Side-chain edits in a minibinder against a Providencia DUF2732 protein

The target was a DUF2732 domain-containing protein from Providencia.

Target sequence: MKNKETKNISIGFGIATNERDFAAMTISAIRNDERKSLFDMFSSRLDAIACKAIKEKMAYDQIHQLLIGESEHFSNLAAELDHV

Starting binder sequence: SLKELYLMAKVFPEIAANAFGILAAQNPNADEEEQERIILLAFLIGLQALKLALESGEPATKEQGQEIFNKFKGFSLEEVKEESEKVKEEMLSQ

Backbone model:
């Protein structure tokens, strides 16, 4: 396998650190209605962020922070399901 | 389970953030229309990565994420909006 140069664009997609957890999670429990619900939630939240960012003329750093905050939001939703 | 779906989902805003960072760095003097394109394009890339993961049952590889970015990075604002609606319709229809 050769090393491919990506001189123009280098993108870190598919975070390797969590690939094991993702594979185990996605194999075990994705139902069709669950896929639709997750996609709808994700797209709706991104639409809200896009509208806000555009109308308020947010700086690039603010937009990036909102996207990272969405990752934390999903983590919090998962944690709420573990109520003790 | 819903918990597992939420834990899987948290990666995709990070993918969108990475795409946004790259697009923003490449366009430091973007006017308002180009800024809108960059924002919506980064979000489309996140949606496409989520779609791929849900269809395959596995998170996107780095190579797949790169292919998604390269496929859509040249889309006009209108093409980005149109493609986003198509993806939503595909994933939310029965």
């Amino acid at each position: 396998m050769k090393n491919k140069e990506t001189k123009n664009i280098s993108i870190g997609f598919g975070i390797a650190t969590n690939e094991r957890d993702f594979a185990a999670m996605t194999i075990s429990a994705i139902r069709n209605d669950e896929r639709k619900s997750l996609f709808d939630m994700f797209s709706s939240r991104l639409d809200a962020i896009a509208c806000k960012a555009i109308k308020e003329k947010m700086a690039y750093d603010q937009i990036h922070q909102l996207l990272i905050g969405e990752s934390e939001h999903f983590s919090n939703l998962a944690a709420e399901l573990d109520h003790v | 389970s819903l918990k597992e779906l939420y834990l899987m989902a948290k990666v995709f805003p990070e993918i969108a953030a990475n795409a946004f960072g790259i697009l923003a760095a490449q366009n430091p003097n973007a006017d308002e229309e180009e800024q809108e394109r960059i924002i919506l394009l980064a979000f489309l890339i996140g949606l496409q990565a989520l779609k791929l993961a849900l269809e395959s049952g596995e998170p996107a590889t780095k190579e797949q994420g790169q292919e998604i970015f390269n496929k859509f990075k040249g889309f006009s604002l209108e093409e980005v909006k149109e493609e986003s609606e198509k993806v939503k319709e595909e994933m939310l229809s029965q």

All structures were computed and all outcomes came from comparing predicted interfaces; nothing was measured.

The first variant combined A9L and L50W. In the starting binder, its parent, Ala9 on helix 1 touched target Phe74, and Leu50 on helix 2 lay against target Phe39 and Phe42. Versus the parent, this variant was predicted to be the weaker binder. Both positions kept their partners and Trp50 also reached target Leu38, but binder Leu54 lost its backbone hydrogen bond to target Arg35. The added bulk may have crowded the interface, although neither edit could be blamed alone.

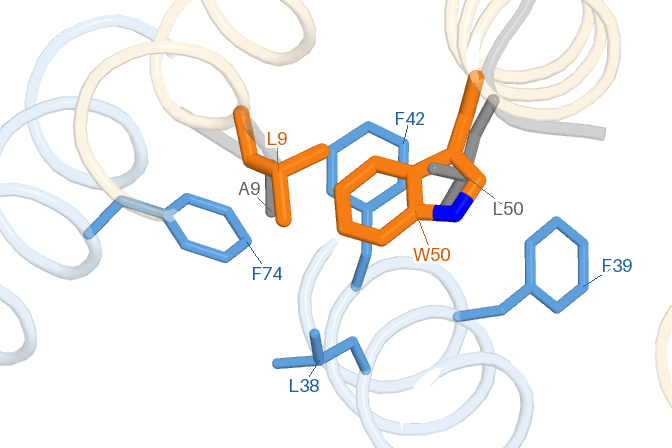
A9L and L50W with target Leu38, Phe39, Phe42 and Phe74; old side chains are gray, new ones orange and target residues blue. Each close-up shows one of several predicted models, with close polar atoms joined by dashes; some don't hold up in repeat predictions, and the text doesn't count them.

F20Y added a hydroxyl to a helix 1 ring that rested on target Tyr60 and Ile63. The modelled Tyr20 form performed on a par with the parent and was not retained. Both contacts survived, suggesting that the ring did the packing and the hydroxyl added little.

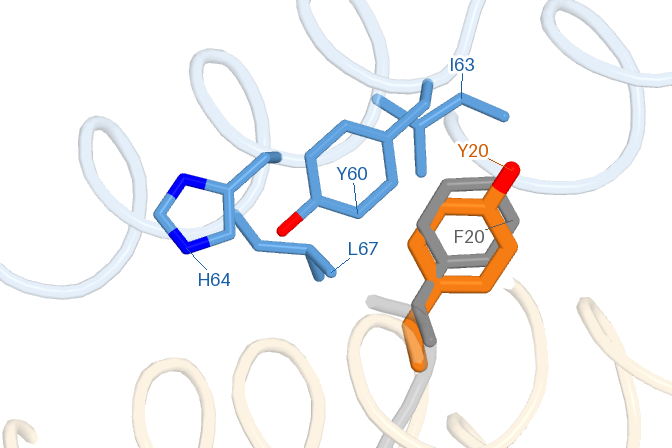
F20Y with target Tyr60, Ile63, His64 and Leu67.

S1Y replaced the binder's N-terminal serine, which had no stable contact with the target. The edit appeared to hurt predicted binding. Tyr1 reached target Glu34, while binder Met8 left target Thr26 and Ile30 and the hydrogen bond to target Arg35 again disappeared. The large terminal ring may have disturbed more than it contributed.

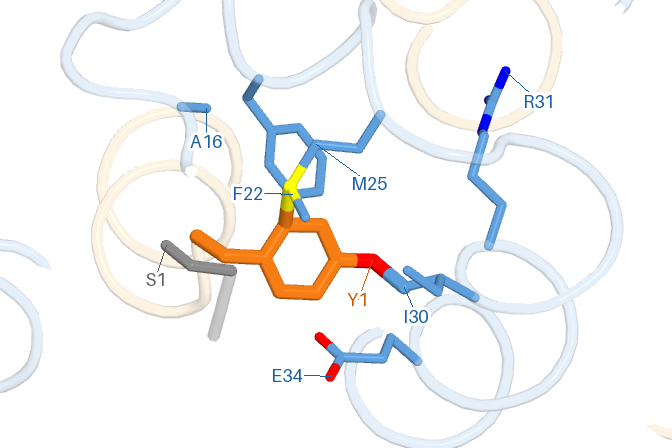
S1Y with target Ile30, Arg31 and Glu34, the old binder superimposed on the new pose.

F69V shortened a helix 3 residue that touched target Phe13. With this edit, binding was expected to be comparable, and the parent stood. Val69 met target Ile9 instead, so one hydrophobic contact probably substituted for another.

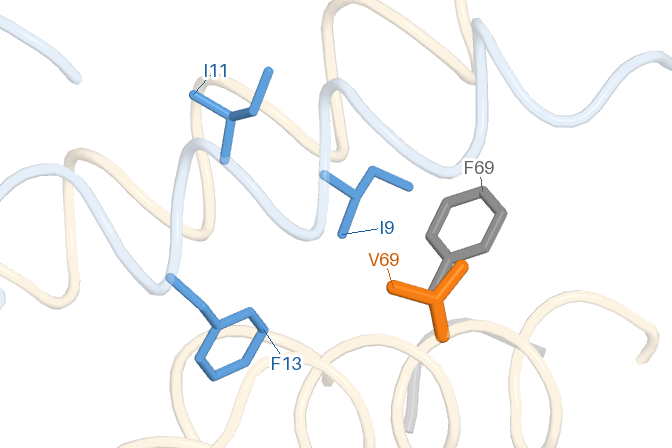
F69V with target Ile9, Ile11 and Phe13.

M91L altered a helix 4 residue lying against target Phe39. Relative to the parent, the variant was computed to be the weaker binder. Leu91 still touched that ring, but a branched side chain may have fitted it less well than flexible methionine. The contacts lost elsewhere were also lost with the neutral F20Y and so explained little.

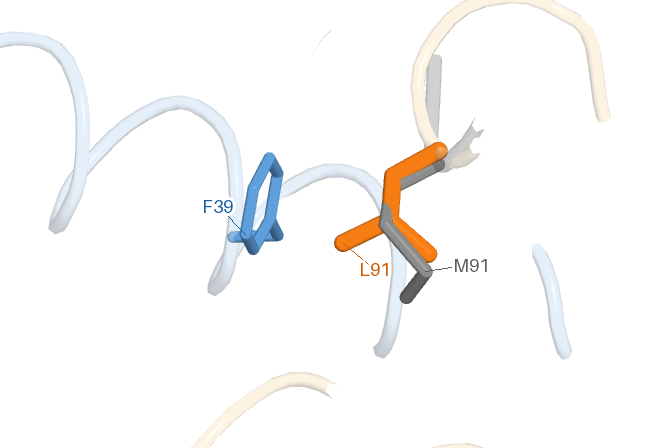
M91L with target Phe39.

K62G removed a helix 3 lysine that only grazed target Phe13 and Gly14. Against the target, the Gly62 form was predicted to match the parent, which was kept. Glycine remained just as marginal, suggesting that the lysine side chain had offered little.

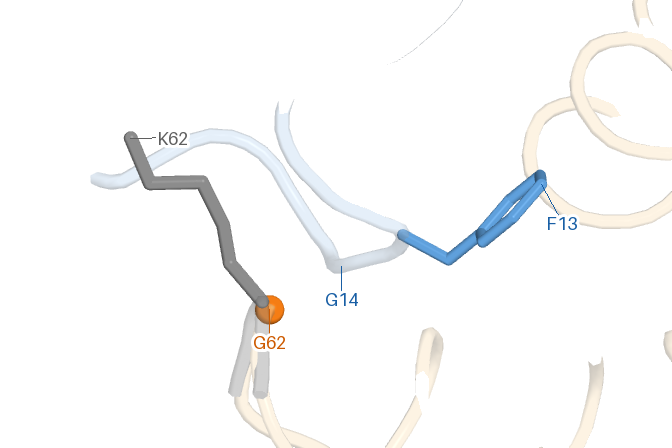
K62G with target Phe13 and Gly14.

K62L exchanged the same peripheral lysine for leucine. This seemed to help modelled binding, and the variant became the parent. Leu62 had no persistent target contact, but binder Leu5 gained target Phe42, and binder Phe12 gained target Leu46 and Phe74, while a few other contacts lapsed. Since glycine had also removed the charge, the benefit probably came from leucine itself, perhaps through an indirect effect on the seating of helix 1.

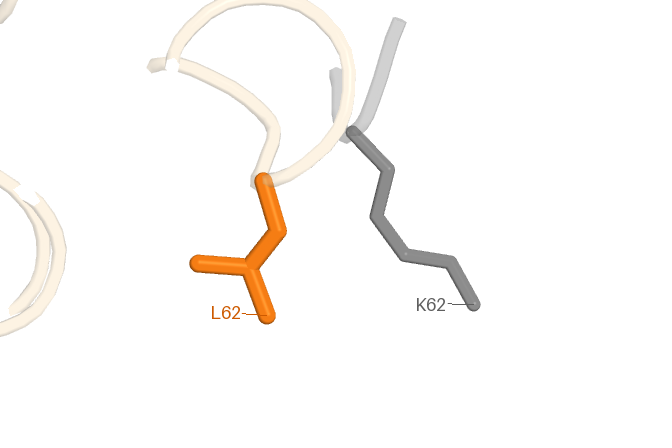
K62L, the old binder superimposed on the new pose, with no target residue near enough to draw.

P13A replaced a helix 1 proline nestled against target Glu70, Ser71 and Phe74. With alanine there, binding was expected to be poorer. Of those partners, Ala13 kept only Ser71. Although alanine usually suits a helix better, the proline ring apparently supplied a shape that a methyl group could not.

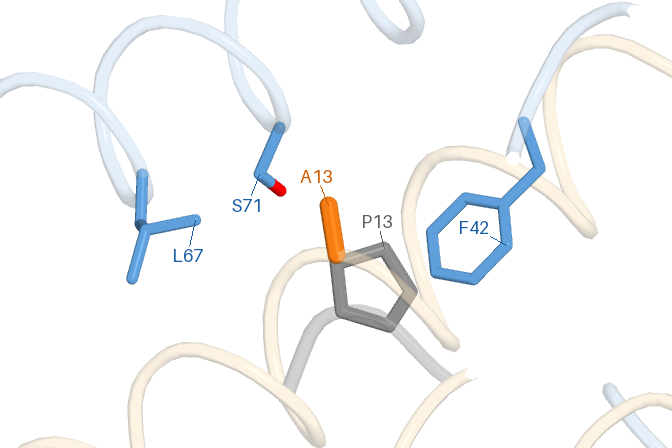
P13A with target Phe42, Leu67 and Ser71, the old binder superimposed on the new pose.

E14S shortened a helix 1 glutamate that, in this parent, only brushed target Ser71. The variant was predicted to be an equally good binder and was not carried forward. Ser14 made similarly faint contact, so little seemed to depend on the side chain in this setting.

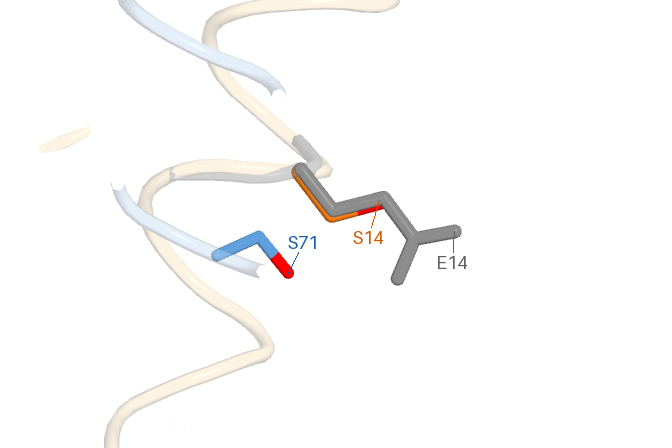
E14S with target Ser71.

The next variant paired L2M on helix 1 with F43V on helix 2. Binder Leu2 had touched target Leu81, and binder Phe43 had touched target Leu46 and Ala50. The modelled form outperformed the parent, and both edits were carried forward. Met2 lay at the margin of target Glu34 and Leu81, Val43 kept only target Leu46, and binder Phe20 gained target Leu67. A smaller residue at position 43 may have let the helices settle together, but the two edits were never separated.

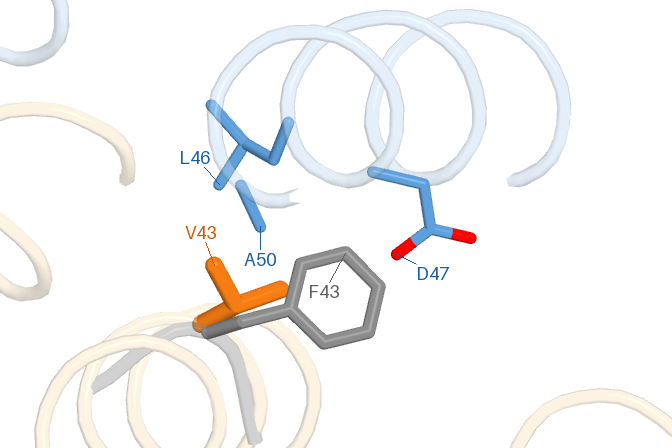
F43V with target Leu46, Asp47 and Ala50, the old binder superimposed on the new pose.

E58V replaced a binder loop glutamate that formed a salt bridge with target Arg20. The edit appeared neutral for predicted binding and was set aside. Val58 found no lasting partner, suggesting that the bridge had been worth little, as is common for ion pairs exposed to water.

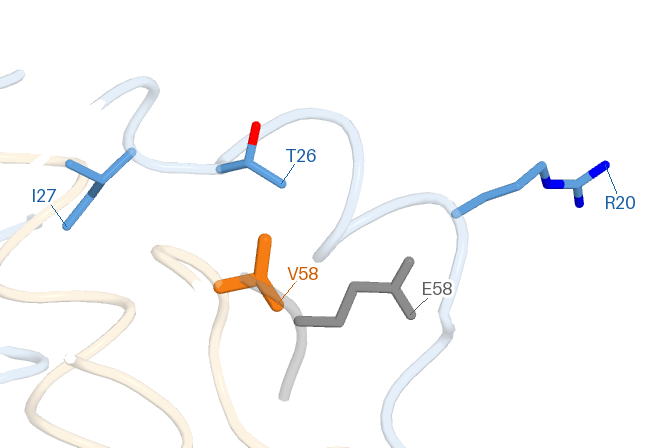
E58V with target Arg20, Thr26 and Ile27.

E14S was then made in the newer parent, where Glu14 both packed against target Ser71 and hydrogen-bonded to it. With the edit, binding was expected to be poorer. Ser14 kept a hydrogen bond but lost the packing, despite new contacts elsewhere. The longer side chain probably mattered only when it lay closely against the target, which would reconcile the two E14S results.

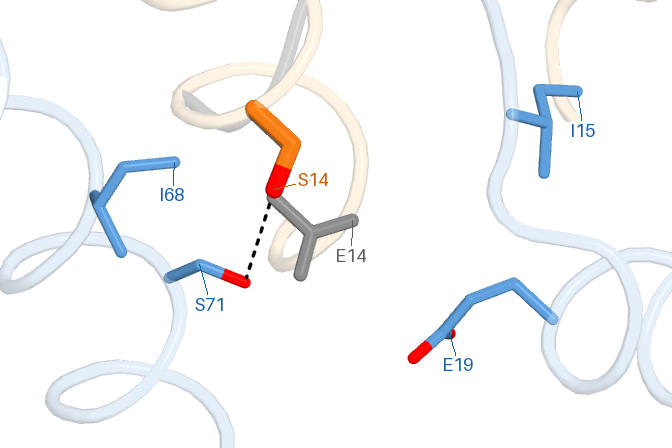
E14S with target Ile15, Glu19, Ile68 and Ser71.

I15L and L92Y were introduced together. Ile15 on helix 1 had touched target Ile11, and Leu92 on helix 4 had touched target Lys36, Phe39 and Asp40. Versus the parent, the variant was predicted to bind about equally well, and neither edit was kept. The pose shifted and Leu15 had no regular partner, while Tyr92 retained target Lys36, left Phe39 and hydrogen-bonded to Asp40. Gains and losses may have cancelled.

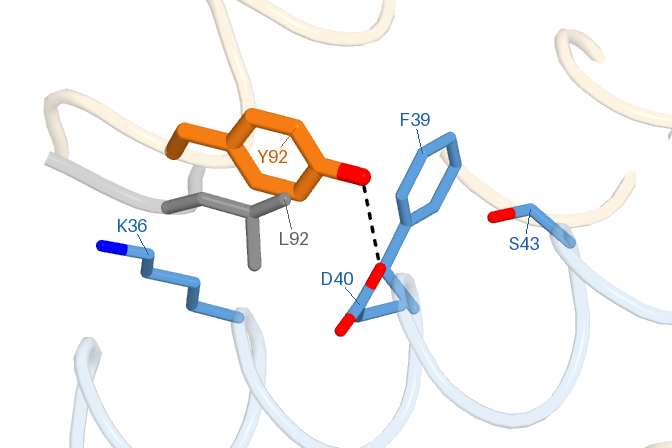
L92Y with target Lys36, Phe39, Asp40 and Ser43.

F12A removed a helix 1 ring that lay against target Phe42. The Ala12 form performed better in the predictions and became the parent. Alanine still touched Phe42, and binder Lys10 gained a further hydrogen bond to target Ser71 and packing against target Phe74. The smaller residue plausibly allowed this stretch of helix to sit more snugly.

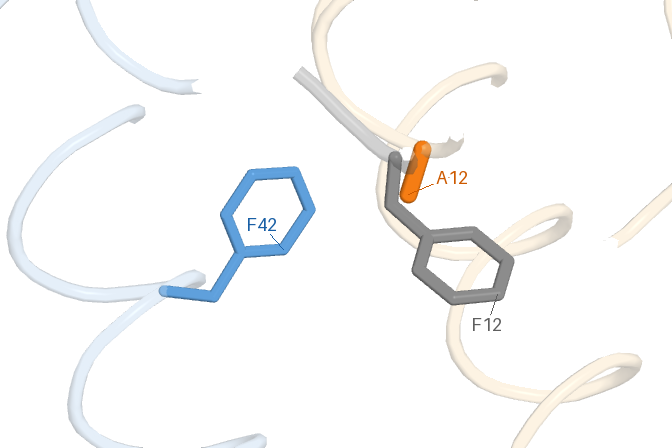
F12A with target Phe42.

A12K and A24L enlarged two helix 1 alanines, which touched target Phe42 and Tyr60, respectively. The pair seemed to hurt predicted binding severely. Both contacts persisted, but the pose moved, binder Lys10 lost its recent gains, and binder Asn27 lost its backbone hydrogen bond to target Tyr60. A charge beside a hydrophobic patch, or extra bulk at either site, could have been responsible.

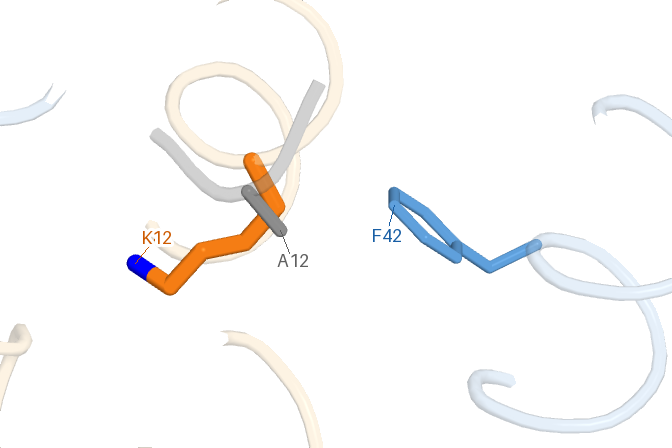
A12K with target Phe42, the old binder superimposed on the new pose.

L50Q put a polar amide on helix 2 where leucine met target Phe39 and Phe42. With this edit, binding was expected to be comparable, and the parent was retained. Gln50 kept both partners and added target Leu38, so its methylene groups may have replaced enough of the leucine surface.

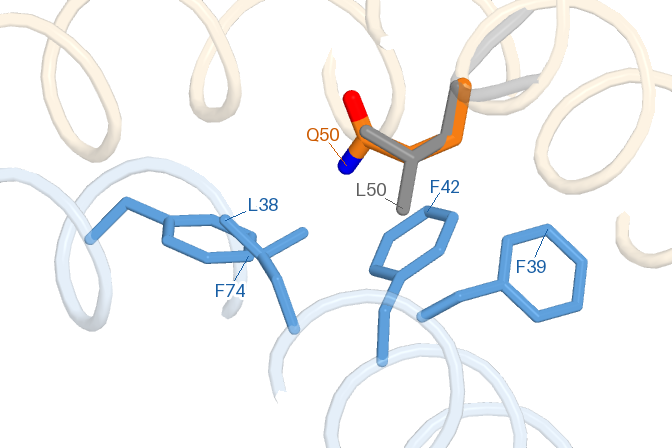
L50Q with target Leu38, Phe39, Phe42 and Phe74, the old binder superimposed on the new pose.

E32N neutralised a helix 2 glutamate that formed a salt bridge with target Lys57. The variant was computed to be about as good a binder as the parent and was not adopted. Asn32 scarcely reached the lysine, implying that this bridge was also dispensable.

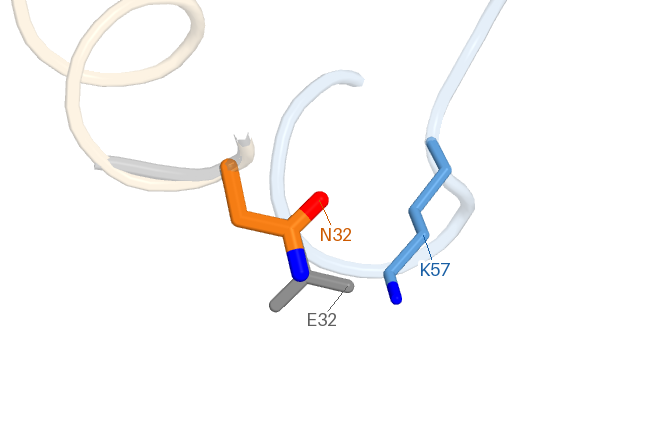
E32N with target Lys57.

The best design overall carried L2M, F12A, F43V and K62L. It was predicted to bind far better than the starting design, through a confidently modelled interface.

Final binder sequence: SMKELYLMAKVAPEIAANAFGILAAQNPNADEEEQERIILLAVLIGLQALKLALESGEPATLEQGQEIFNKFKGFSLEEVKEESEKVKEEMLSQ

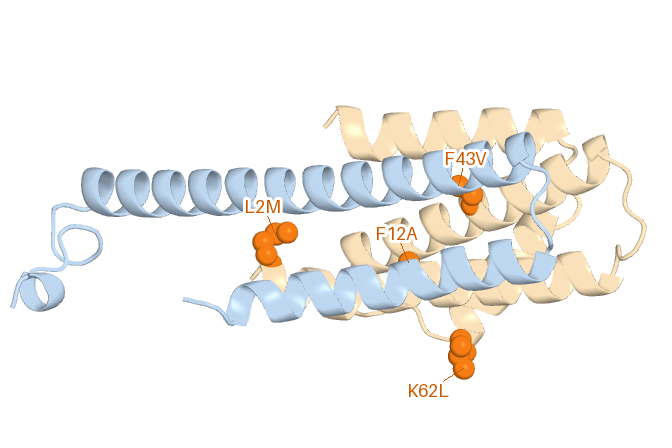
The final complex, with the target pale blue, the binder pale orange and the side chains that differ from the start as orange spheres.

The predictions favored a largely hydrophobic face laid along the target's helices. On binder helix 1, aromatic Tyr6 covered target Phe74, Leu77 and Leu81, Pro13 fitted against target Phe42 and Phe74, and Phe20, where tyrosine also served, met target Tyr60 and Leu67. Binder Ile39 packed around target Ala50 and Ile54, while binder Leu47, Leu50, Leu54, Val87, Met91 and Leu92 surrounded target Phe39. Polar contacts ran from binder Lys10 and Glu14 to target Ser71, and from the binder's Asn27 backbone to target Tyr60.

Within the binder, the predictions preferred alanine at position 12, proline at 13, glutamate at 14, leucine at 62 and methionine at 91, together with the pairing of Met2 and Val43. They disfavored tyrosine at position 1, joint enlargement of positions 9 and 50, and especially Lys12 combined with Leu24. The salt bridges from binder positions 32 and 58 appeared optional, suggesting that close fit against the target's aromatic residues mattered more than these charges.